# Mutating a nanobody against flagellar protein FliS

The target was flagellar protein FliS from a Planctomycetaceae bacterium.

Target sequence: MSGLSAYQQVSTRQLTRIDLLVALYDTTLRSLKRGATLLIQSADEEFQQERLKATRLLLGLLSGIDPEYDEIAKNTYRLVIFALDQISEHSPRHWESAHEVISQLREGFHAIRAEANRLQATGEIPDIQAESNISLSVG

Starting nanobody, numbered sequentially along the chain: QVQLQESGGGLVQPGGSLRLSCAASGTGSLTELVGWYRQAPGKERELVASILRNGKTDYAESVEGRFTISRDNVKNTLYLQMNSLKPEDTAMYYCRDYRTNSWGQGTQVTVSS

Backbone model:
């Protein structure tokens, strides 16, 4: 039964990395939504603090993506840069646009996680290392 | 705060090359993400290329393979090597630091025969 134990450890490691990335996206989404709300409320001081937080979060996402890995990583990298551009505007519409883009990226990780769980339930083990590798999400 | 100053623009013929520089000065230095934007007359400013402190880069499709962005974190300078220039590359070129949302004043690139 040692082979089953090794399989479980590899799967757990990969799922933990995906869960961490989803949590980082969720934290970013909360900040993006809060910034849009603060702009609508004309809460300028709180908004500037939130913009600094959202900027750090988006830069953190970016640092984890290798745009040379494949086309998906390249497009993800570009979409995070787009979000950075959007939140530089003092406009709820731009912040909502950033939120939508980041939400779409997060849904992609949900789909990957759901497919991995489905394959494990059927006894098939995908090679998540190449995809969930820091290179795919990072790059 | 970081202050950005571009240089290296000029007039060049199609097929020529230019190297742009953006020096950071003042009390700050280049931060995590820096990039080059350009704005042609009557058009919106567009992202040309970006580079992270760790060296990861991205390029607009219109310049990929022709332009190379680089940074020297010791000299606090951002570069854009522009090869195989086309008339469509004519624009005012700006550097930007994303974290500080700082922009340079721009340097003009004109590609004309």
């Amino acid at each position: 039964m040692s082979g089953l134990s090794a399989y479980q450890q590899v799967s757990t490691r990969q799922l933990t990395r995906i869960d961490l990335l989803v949590a980082l996206y969720d934290t970013t989404l909360r900040s993006l939504k809060r910034g849009a709300t603060l702009l609508i409320q004309s809460a300028d001081e709180e908004f500037q603090q939130e913009r600094l937080k959202a900027t750090r979060l988006l830069l953190g996402l970016l640092s984890g993506i290798d745009p040379e890995y494949d086309e998906i990583a390249k497009n993800t990298y570009r979409l995070v840069i787009f979000a950075l551009d959007q939140i530089s505007e003092h406009s709820p519409r731009h912040w909502e646009s950033a939120h939508e883009v980041i939400s779409q990226l997060r849904e992609g990780f949900h789909a990957i996680r759901a497919e991995a769980n489905r394959l494990q339930a059927t006894g098939e083990i995908p090679d998540i290392q190449a995809e969930s590798n820091i290179s795919l999400s990072v790059g | 705060q970081v202050q950005l100053q571009e240089s290296g623009g000029g007039l060049v013929q199609p097929g020529g090359s230019l190297r742009l520089s953006c020096a950071a000065s003042g009390t700050g230095s280049l931060t995590e993400l820096v990039g080059w934007y350009r704005q042609a007359p009557g058009k919106e400013r567009e992202l040309v290329a970006s580079i992270l402190r760790n060296g990861k880069t991205d390029y607009a499709e219109s310049v990929e393979g022709r332009f190379t962005i680089s940074r020297d974190n010791v000299k606090n300078t951002l570069y854009l090597q522009m090869n195989s220039l086309k008339p469509e590359d004519t624009a005012m070129y700006y550097c930007r630091d994303y974290r500080t949302n700082s922009w340079g004043q721009g340097t003009q690139v004109t590609v004309s025969s």

All structures here were computer models, and every effect on binding was predicted from them rather than measured.

## K to V at position 56

The nanobody's K56, in the CDR2 loop, hydrogen-bonded to the backbone of target I65 and lay against D66 and P67. Replacing it with valine was strongly disfavored by the calculation, and the starting design remained the template. No reliable binding pose emerged, plausibly because valine has neither lysine's reach nor a side-chain hydrogen-bond donor.

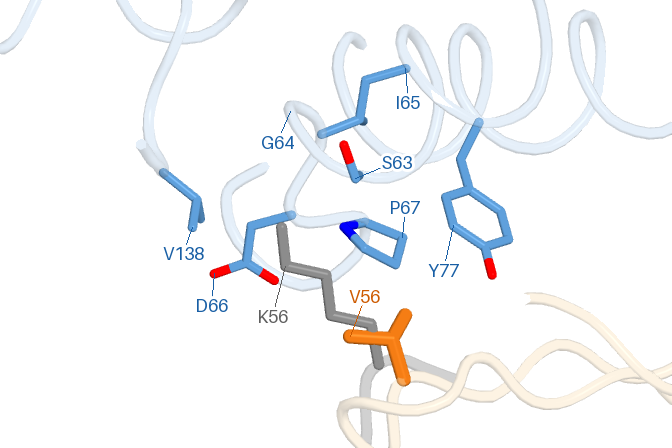
K to V at position 56, with the old side chain gray, the new one orange, and target residues including I65, D66 and P67 blue. Dashes in these pictures mark polar contacts in a single prediction; the text goes by what most predictions agree on, which may be fewer bonds.

## N to S at position 101

N101, in CDR3, only grazed target R51 and S88. Serine here was predicted to be very damaging. The model could not settle on a pose, a result that such light contacts did not explain.

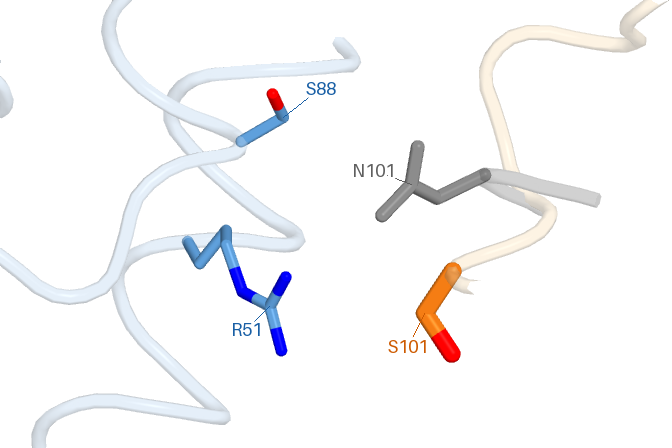
N to S at position 101, laid onto the template's pose beside target R51 and S88.

## L to F at position 33, D to Y at position 58

L33, in CDR1, rested on target L59 and L62. The nanobody's D58 lay against target Y77 and formed a salt bridge with R78. The pair was predicted to be tolerated, with no clear gain, so the template stayed.

F33 additionally reached target I81 and L84, while Y58 lost the salt bridge but touched target K74, Y77, R78 and I81. Broader packing may have offset the missing charge pair.

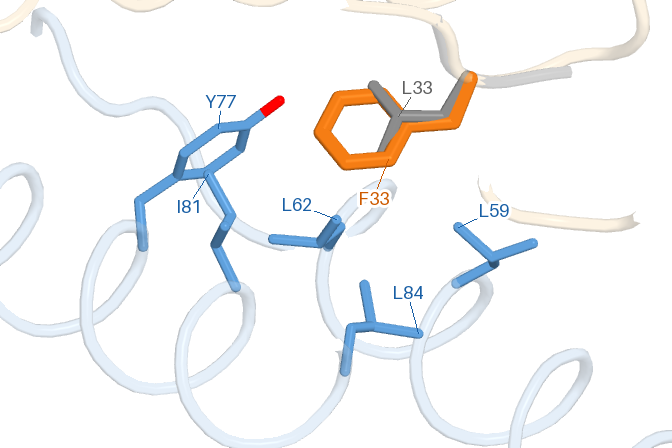
L to F at position 33 near target L59, L62, I81 and L84, with the old binder laid onto the new pose.

## L to V at position 52, Y to H at position 98

The nanobody's L52 touched target L62 and Y77, and its Y98, in CDR3, covered target I81 and L84. The calculation strongly disfavored this design and found no dependable pose. Polar histidine may have suited that hydrophobic patch poorly, though the two effects were not separated.

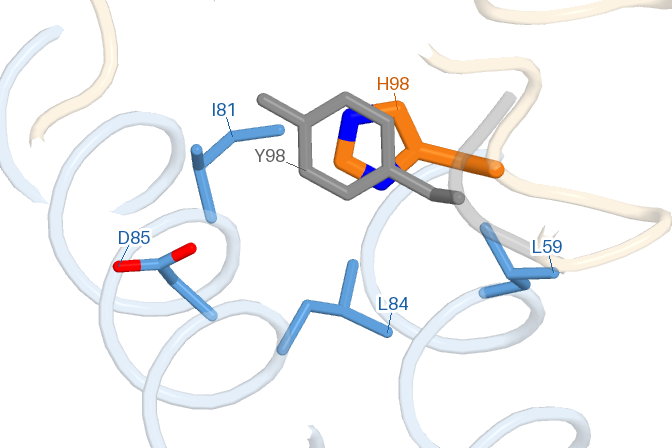
Y to H at position 98, with target L59, I81, L84 and D85.

## T to Y at position 57, D to E at position 58

In CDR2, T57 brushed target P67 and E68, while D58 paired with target R78. Together these mutations were predicted to be damaging.

Y57 gained a hydrogen bond to target E68, and E58 kept the salt bridge while also reaching target K74. The added contacts left the decline unexplained.

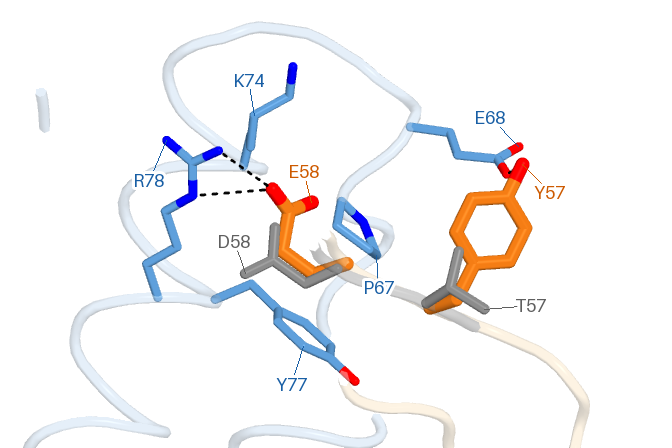
T to Y at position 57 and D to E at position 58, near target E68, K74, Y77 and R78.

## L to H at position 33, L to A at position 52, K to R at position 56

The nanobody's L33 and L52 both touched target L62, and its K56 bonded to the target backbone at I65. This combination was heavily disfavored by the calculation.

The pose shifted. H33 hydrogen-bonded to target Y77, but A52 made no lasting contact, and the new R56 lay on target D66 without the backbone bond. Removing both leucines may have unseated the nanobody from the hydrophobic surface.

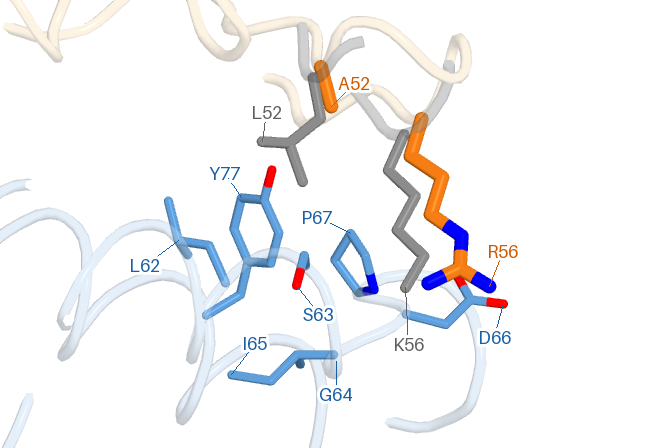
K to R at position 56 and L to A at position 52, with target L62, I65, D66 and Y77.

## L to I at position 52, T to V at position 57, N to R at position 101

The nanobody's L52 sat against target L62 and Y77, while T57 skimmed target P67 and E68, and N101 skimmed target R51 and S88. The mutations were predicted to be highly damaging, and no trustworthy pose was found. Repulsion between the new R101 and target R51 was one possible cause.

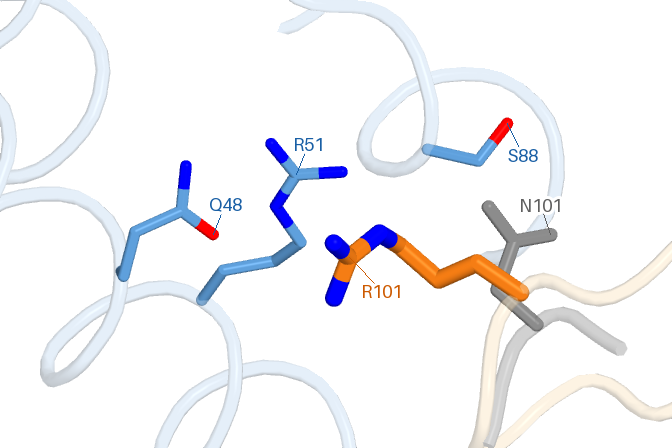
N to R at position 101, with target Q48, R51 and S88.

## K to R at position 56, Y to F at position 98

K56 supplied the hydrogen bond to target I65, and Y98 leaned on target I81 and L84. The calculation favored this design, which became the new template.

The nanobody's R56 bonded to the backbones of both target S63 and I65 while staying against D66 and P67. F98 kept the contact with target L84. Arginine's broad guanidinium group can bridge backbone carbonyls, and phenylalanine has no hydroxyl to accommodate near a greasy surface. Either or both could have helped.

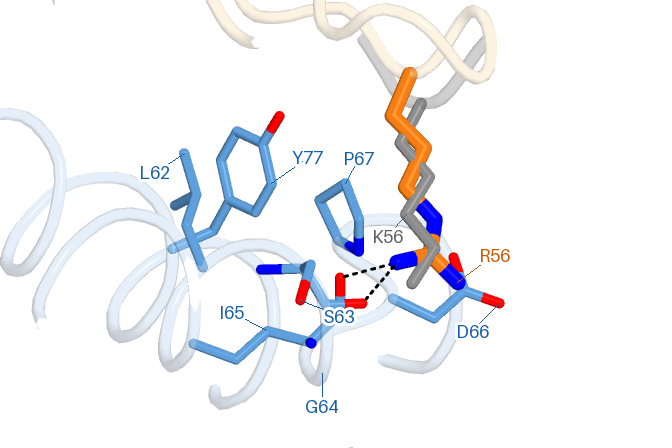
K to R at position 56, beside target S63, I65, D66 and P67.

## L to F at position 33, D to F at position 58, R to F at position 96

L33 touched target L59 and L62, and D58 paired with target R78. R96, in CDR3, made a salt bridge with target D85 and a hydrogen bond to S88. The three phenylalanines were predicted to be severely damaging relative to the new template.

No convincing pose emerged. Trading both charge pairs for bulky rings may have been more than the interface could absorb.

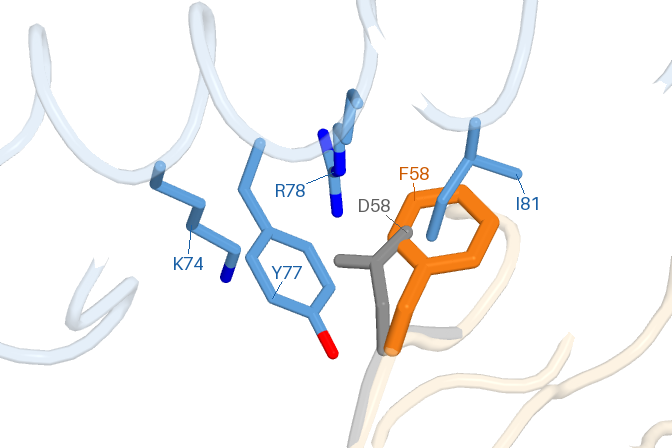
D to F at position 58, laid onto the template's pose near target K74, Y77, R78 and I81.

## R to Y at position 56, T to Y at position 57, D to M at position 58

Along CDR2, R56 bonded to the target backbone, T57 grazed target P67, and D58 paired with target R78. Rewriting this stretch was strongly disfavored by the calculation.

Y56 lay against target I65, D66 and P67, and its own backbone bonded to target Y77. Y57 bonded to target E68, and M58 touched target Y77, R78 and I81. These contacts apparently could not replace arginine's hydrogen bonds and the salt bridge.

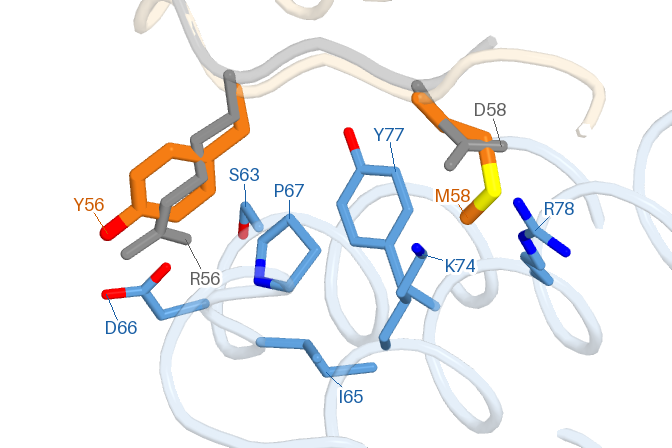
R to Y at position 56 and D to M at position 58, with target I65, P67, Y77 and R78.

## D to E at position 58, N to G at position 101

D58 contacted target Y77 and R78, while N101 lightly touched target R51 and S88. This pair was predicted to be very damaging.

E58 preserved the salt bridge, G101 had no stable contact, and the nanobody's R56 slipped off target P67. Glycine may have loosened CDR3, although glutamate had also appeared in an earlier disfavored design.

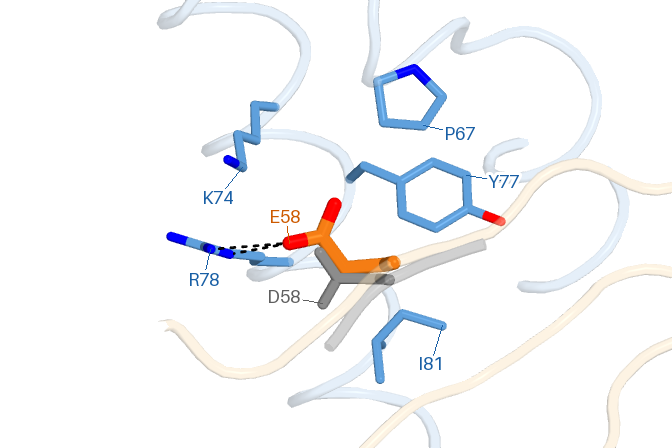
D to E at position 58, near target K74, Y77 and R78.

## F to H at position 98

F98 rested on target L84. Histidine, this time as the only mutation, was sharply disfavored by the calculation.

H98 merely brushed target T55, L84 and D85, and the nanobody's E32 lost contact with target L59. The smaller, more polar ring probably made a poor partner for leucine.

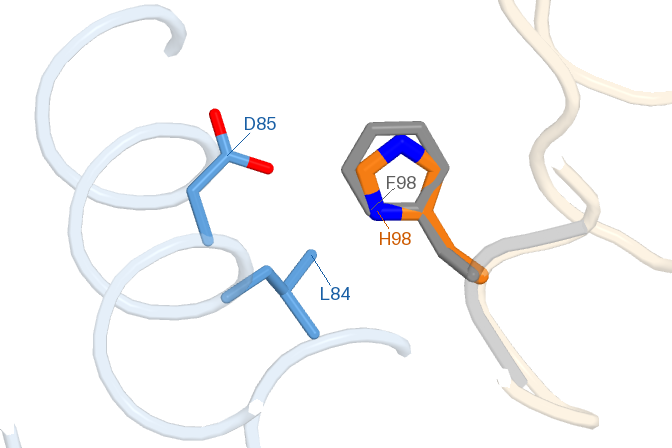
F to H at position 98, beside target L84 and D85.

## R to L at position 99

R99, in CDR3, touched target L59 and sat near the target's own R56. Leucine was predicted to be advantageous and was carried into the template.

L99 nestled against target L52 and L59, and the nanobody's L33 reached target I81, although its R96 lost the salt bridge to target D85. The likely benefit was twofold: the mutation removed repulsion between positive charges and placed a hydrophobic side chain among the target's leucines.

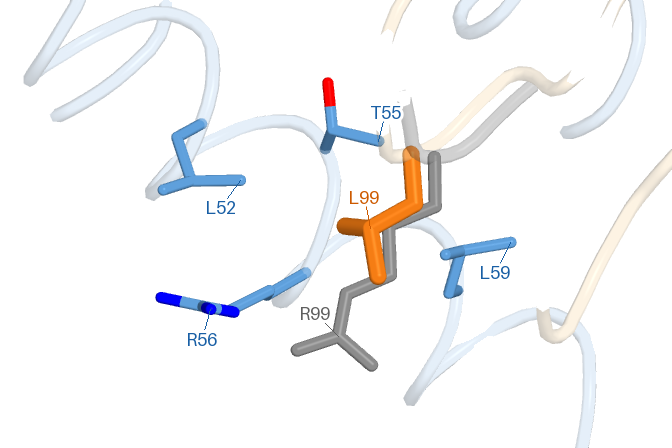
R to L at position 99, with target L52, T55, R56 and L59.

## L to I at position 52, R to S at position 96, F to L at position 98

In this template, the nanobody's L52 touched target L62 and Y77, R96 sat near the similarly charged target R51, and F98 met target L84. The calculation heavily disfavored the design and gave no reliable pose. Losing the aromatic ring at position 98 may have contributed, but no mutation could be singled out.

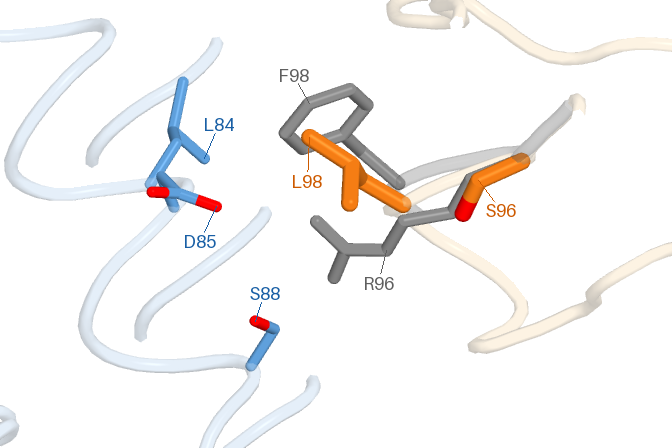
F to L at position 98 and R to S at position 96, laid onto the template's pose near target L84, D85 and S88.

## L to F at position 33, D to A at position 58

L33 now touched target L59, L62 and I81, while D58 still paired with target R78. These mutations were predicted to be highly damaging.

F33 added target L84, but A58 retained only target Y77, and L99 lost target L59. Unlike the tyrosine tried earlier alongside F33, alanine offered no extra packing in exchange for the salt bridge, which may explain the difference.

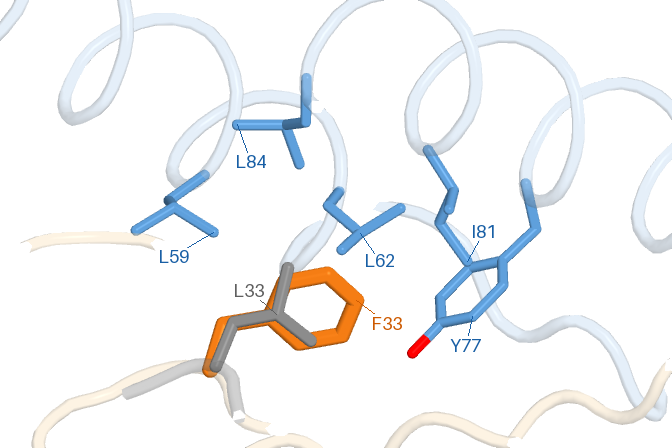
L to F at position 33, among target L59, L62, I81 and L84.

## L to I at position 52, T to F at position 57

The nanobody's L52 lay against target L62 and Y77, and T57 just reached that same tyrosine. The design was disfavored by the calculation. Both replacements kept essentially the same contacts, which therefore offered no explanation.

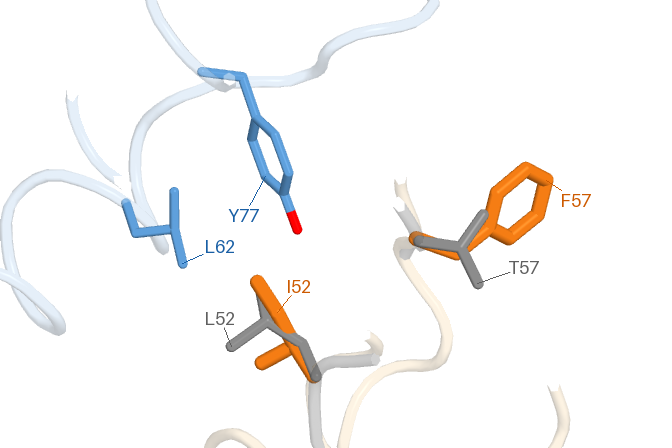
L to I at position 52 and T to F at position 57, with target L62 and Y77.

## L to T at position 52, Y to F at position 59, N to D at position 101

The nanobody's L52 contacted target L62 and Y77, Y59 in CDR2 grazed target R78, and N101 now rested on target R51. Predicted to be advantageous, this design became the template.

T52, F59 and D101 touched those same partners only lightly, so the contacts did not account for the gain. Aspartate's negative charge may have complemented target R51, but no salt bridge appeared and none of these mutations was tested alone.

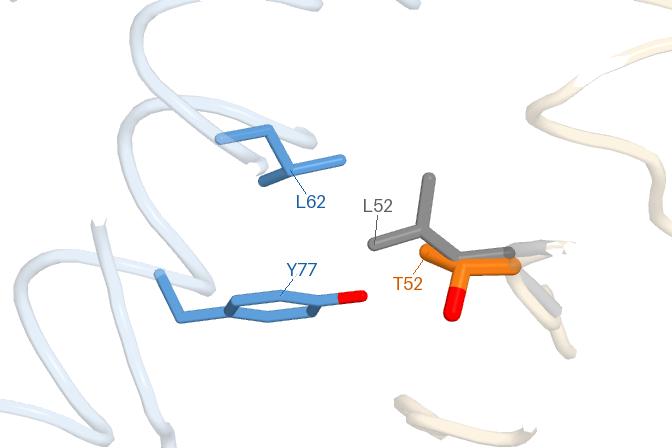
L to T at position 52, beside target L62 and Y77.

## G to V at position 28, N to S at position 54, F to Y at position 98

G28 in CDR1 and N54 in CDR2 had no persistent target contact, while F98 sat on target L84. The calculation strongly disfavored the combination, and the template was kept.

V28 and S54 stayed out of steady contact and Y98 still met target L84, but the nanobody's framework residue L47 lost target D85. The restored hydroxyl or altered loop shapes could have been responsible.

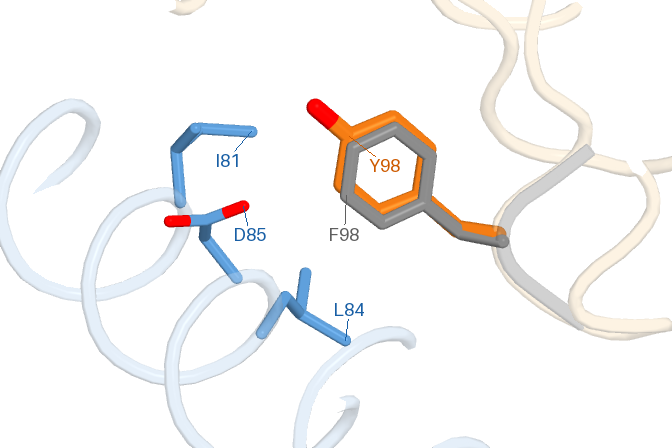
F to Y at position 98, with target I81, L84 and D85.

## The final design

The best design overall carried L to T at position 52, K to R at position 56, Y to F at positions 59 and 98, R to L at position 99, and N to D at position 101. The calculation strongly favored it over the start and modelled its interface with confidence.

Final sequence: QVQLQESGGGLVQPGGSLRLSCAASGTGSLTELVGWYRQAPGKERELVASITRNGRTDFAESVEGRFTISRDNVKNTLYLQMNSLKPEDTAMYYCRDFLTDSWGQGTQVTVSS

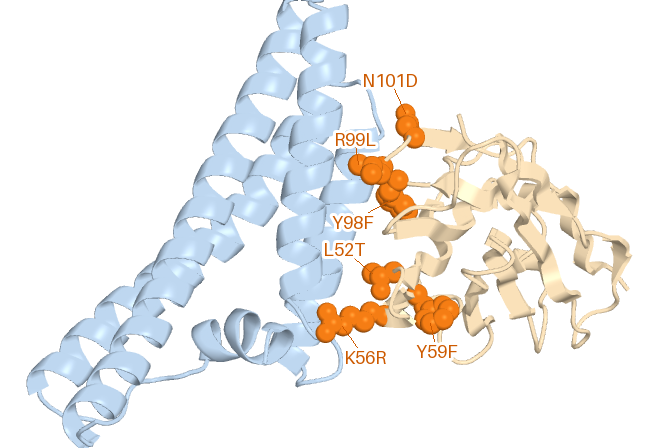
The final complex, with FliS pale blue, the nanobody pale orange, and side chains that differ from the start as orange spheres.

## What FliS wants from a binder

The predictions favored hydrophobic side chains along the target's helices: L33 against target L59, L62 and I81, F98 against target L84, and L99 against target L52, R56 and L59. The nanobody's E32 also leaned on target L59.

Around that patch, they favored polar anchors. Arginine at binder position 56 donated hydrogen bonds to the target backbone at S63 and I65. The acidic D58 paired with target R78, and framework E64 with target K74 and R78, while framework Y37 hydrogen-bonded to target D85. Threonine at binder position 52, phenylalanine at 59 and aspartate at 101 were supported only as a group.

On the binder, single mutations argued against valine at 56, histidine at 98, serine at 101, and keeping arginine at 99 near the target's positive charge. Combined mutations also cautioned against giving up the salt bridge at 58, a loss tolerated only with tyrosine there and F33 alongside. Extra contacts alone were a poor guide to predicted binding, as several designs gained them and were still disfavored.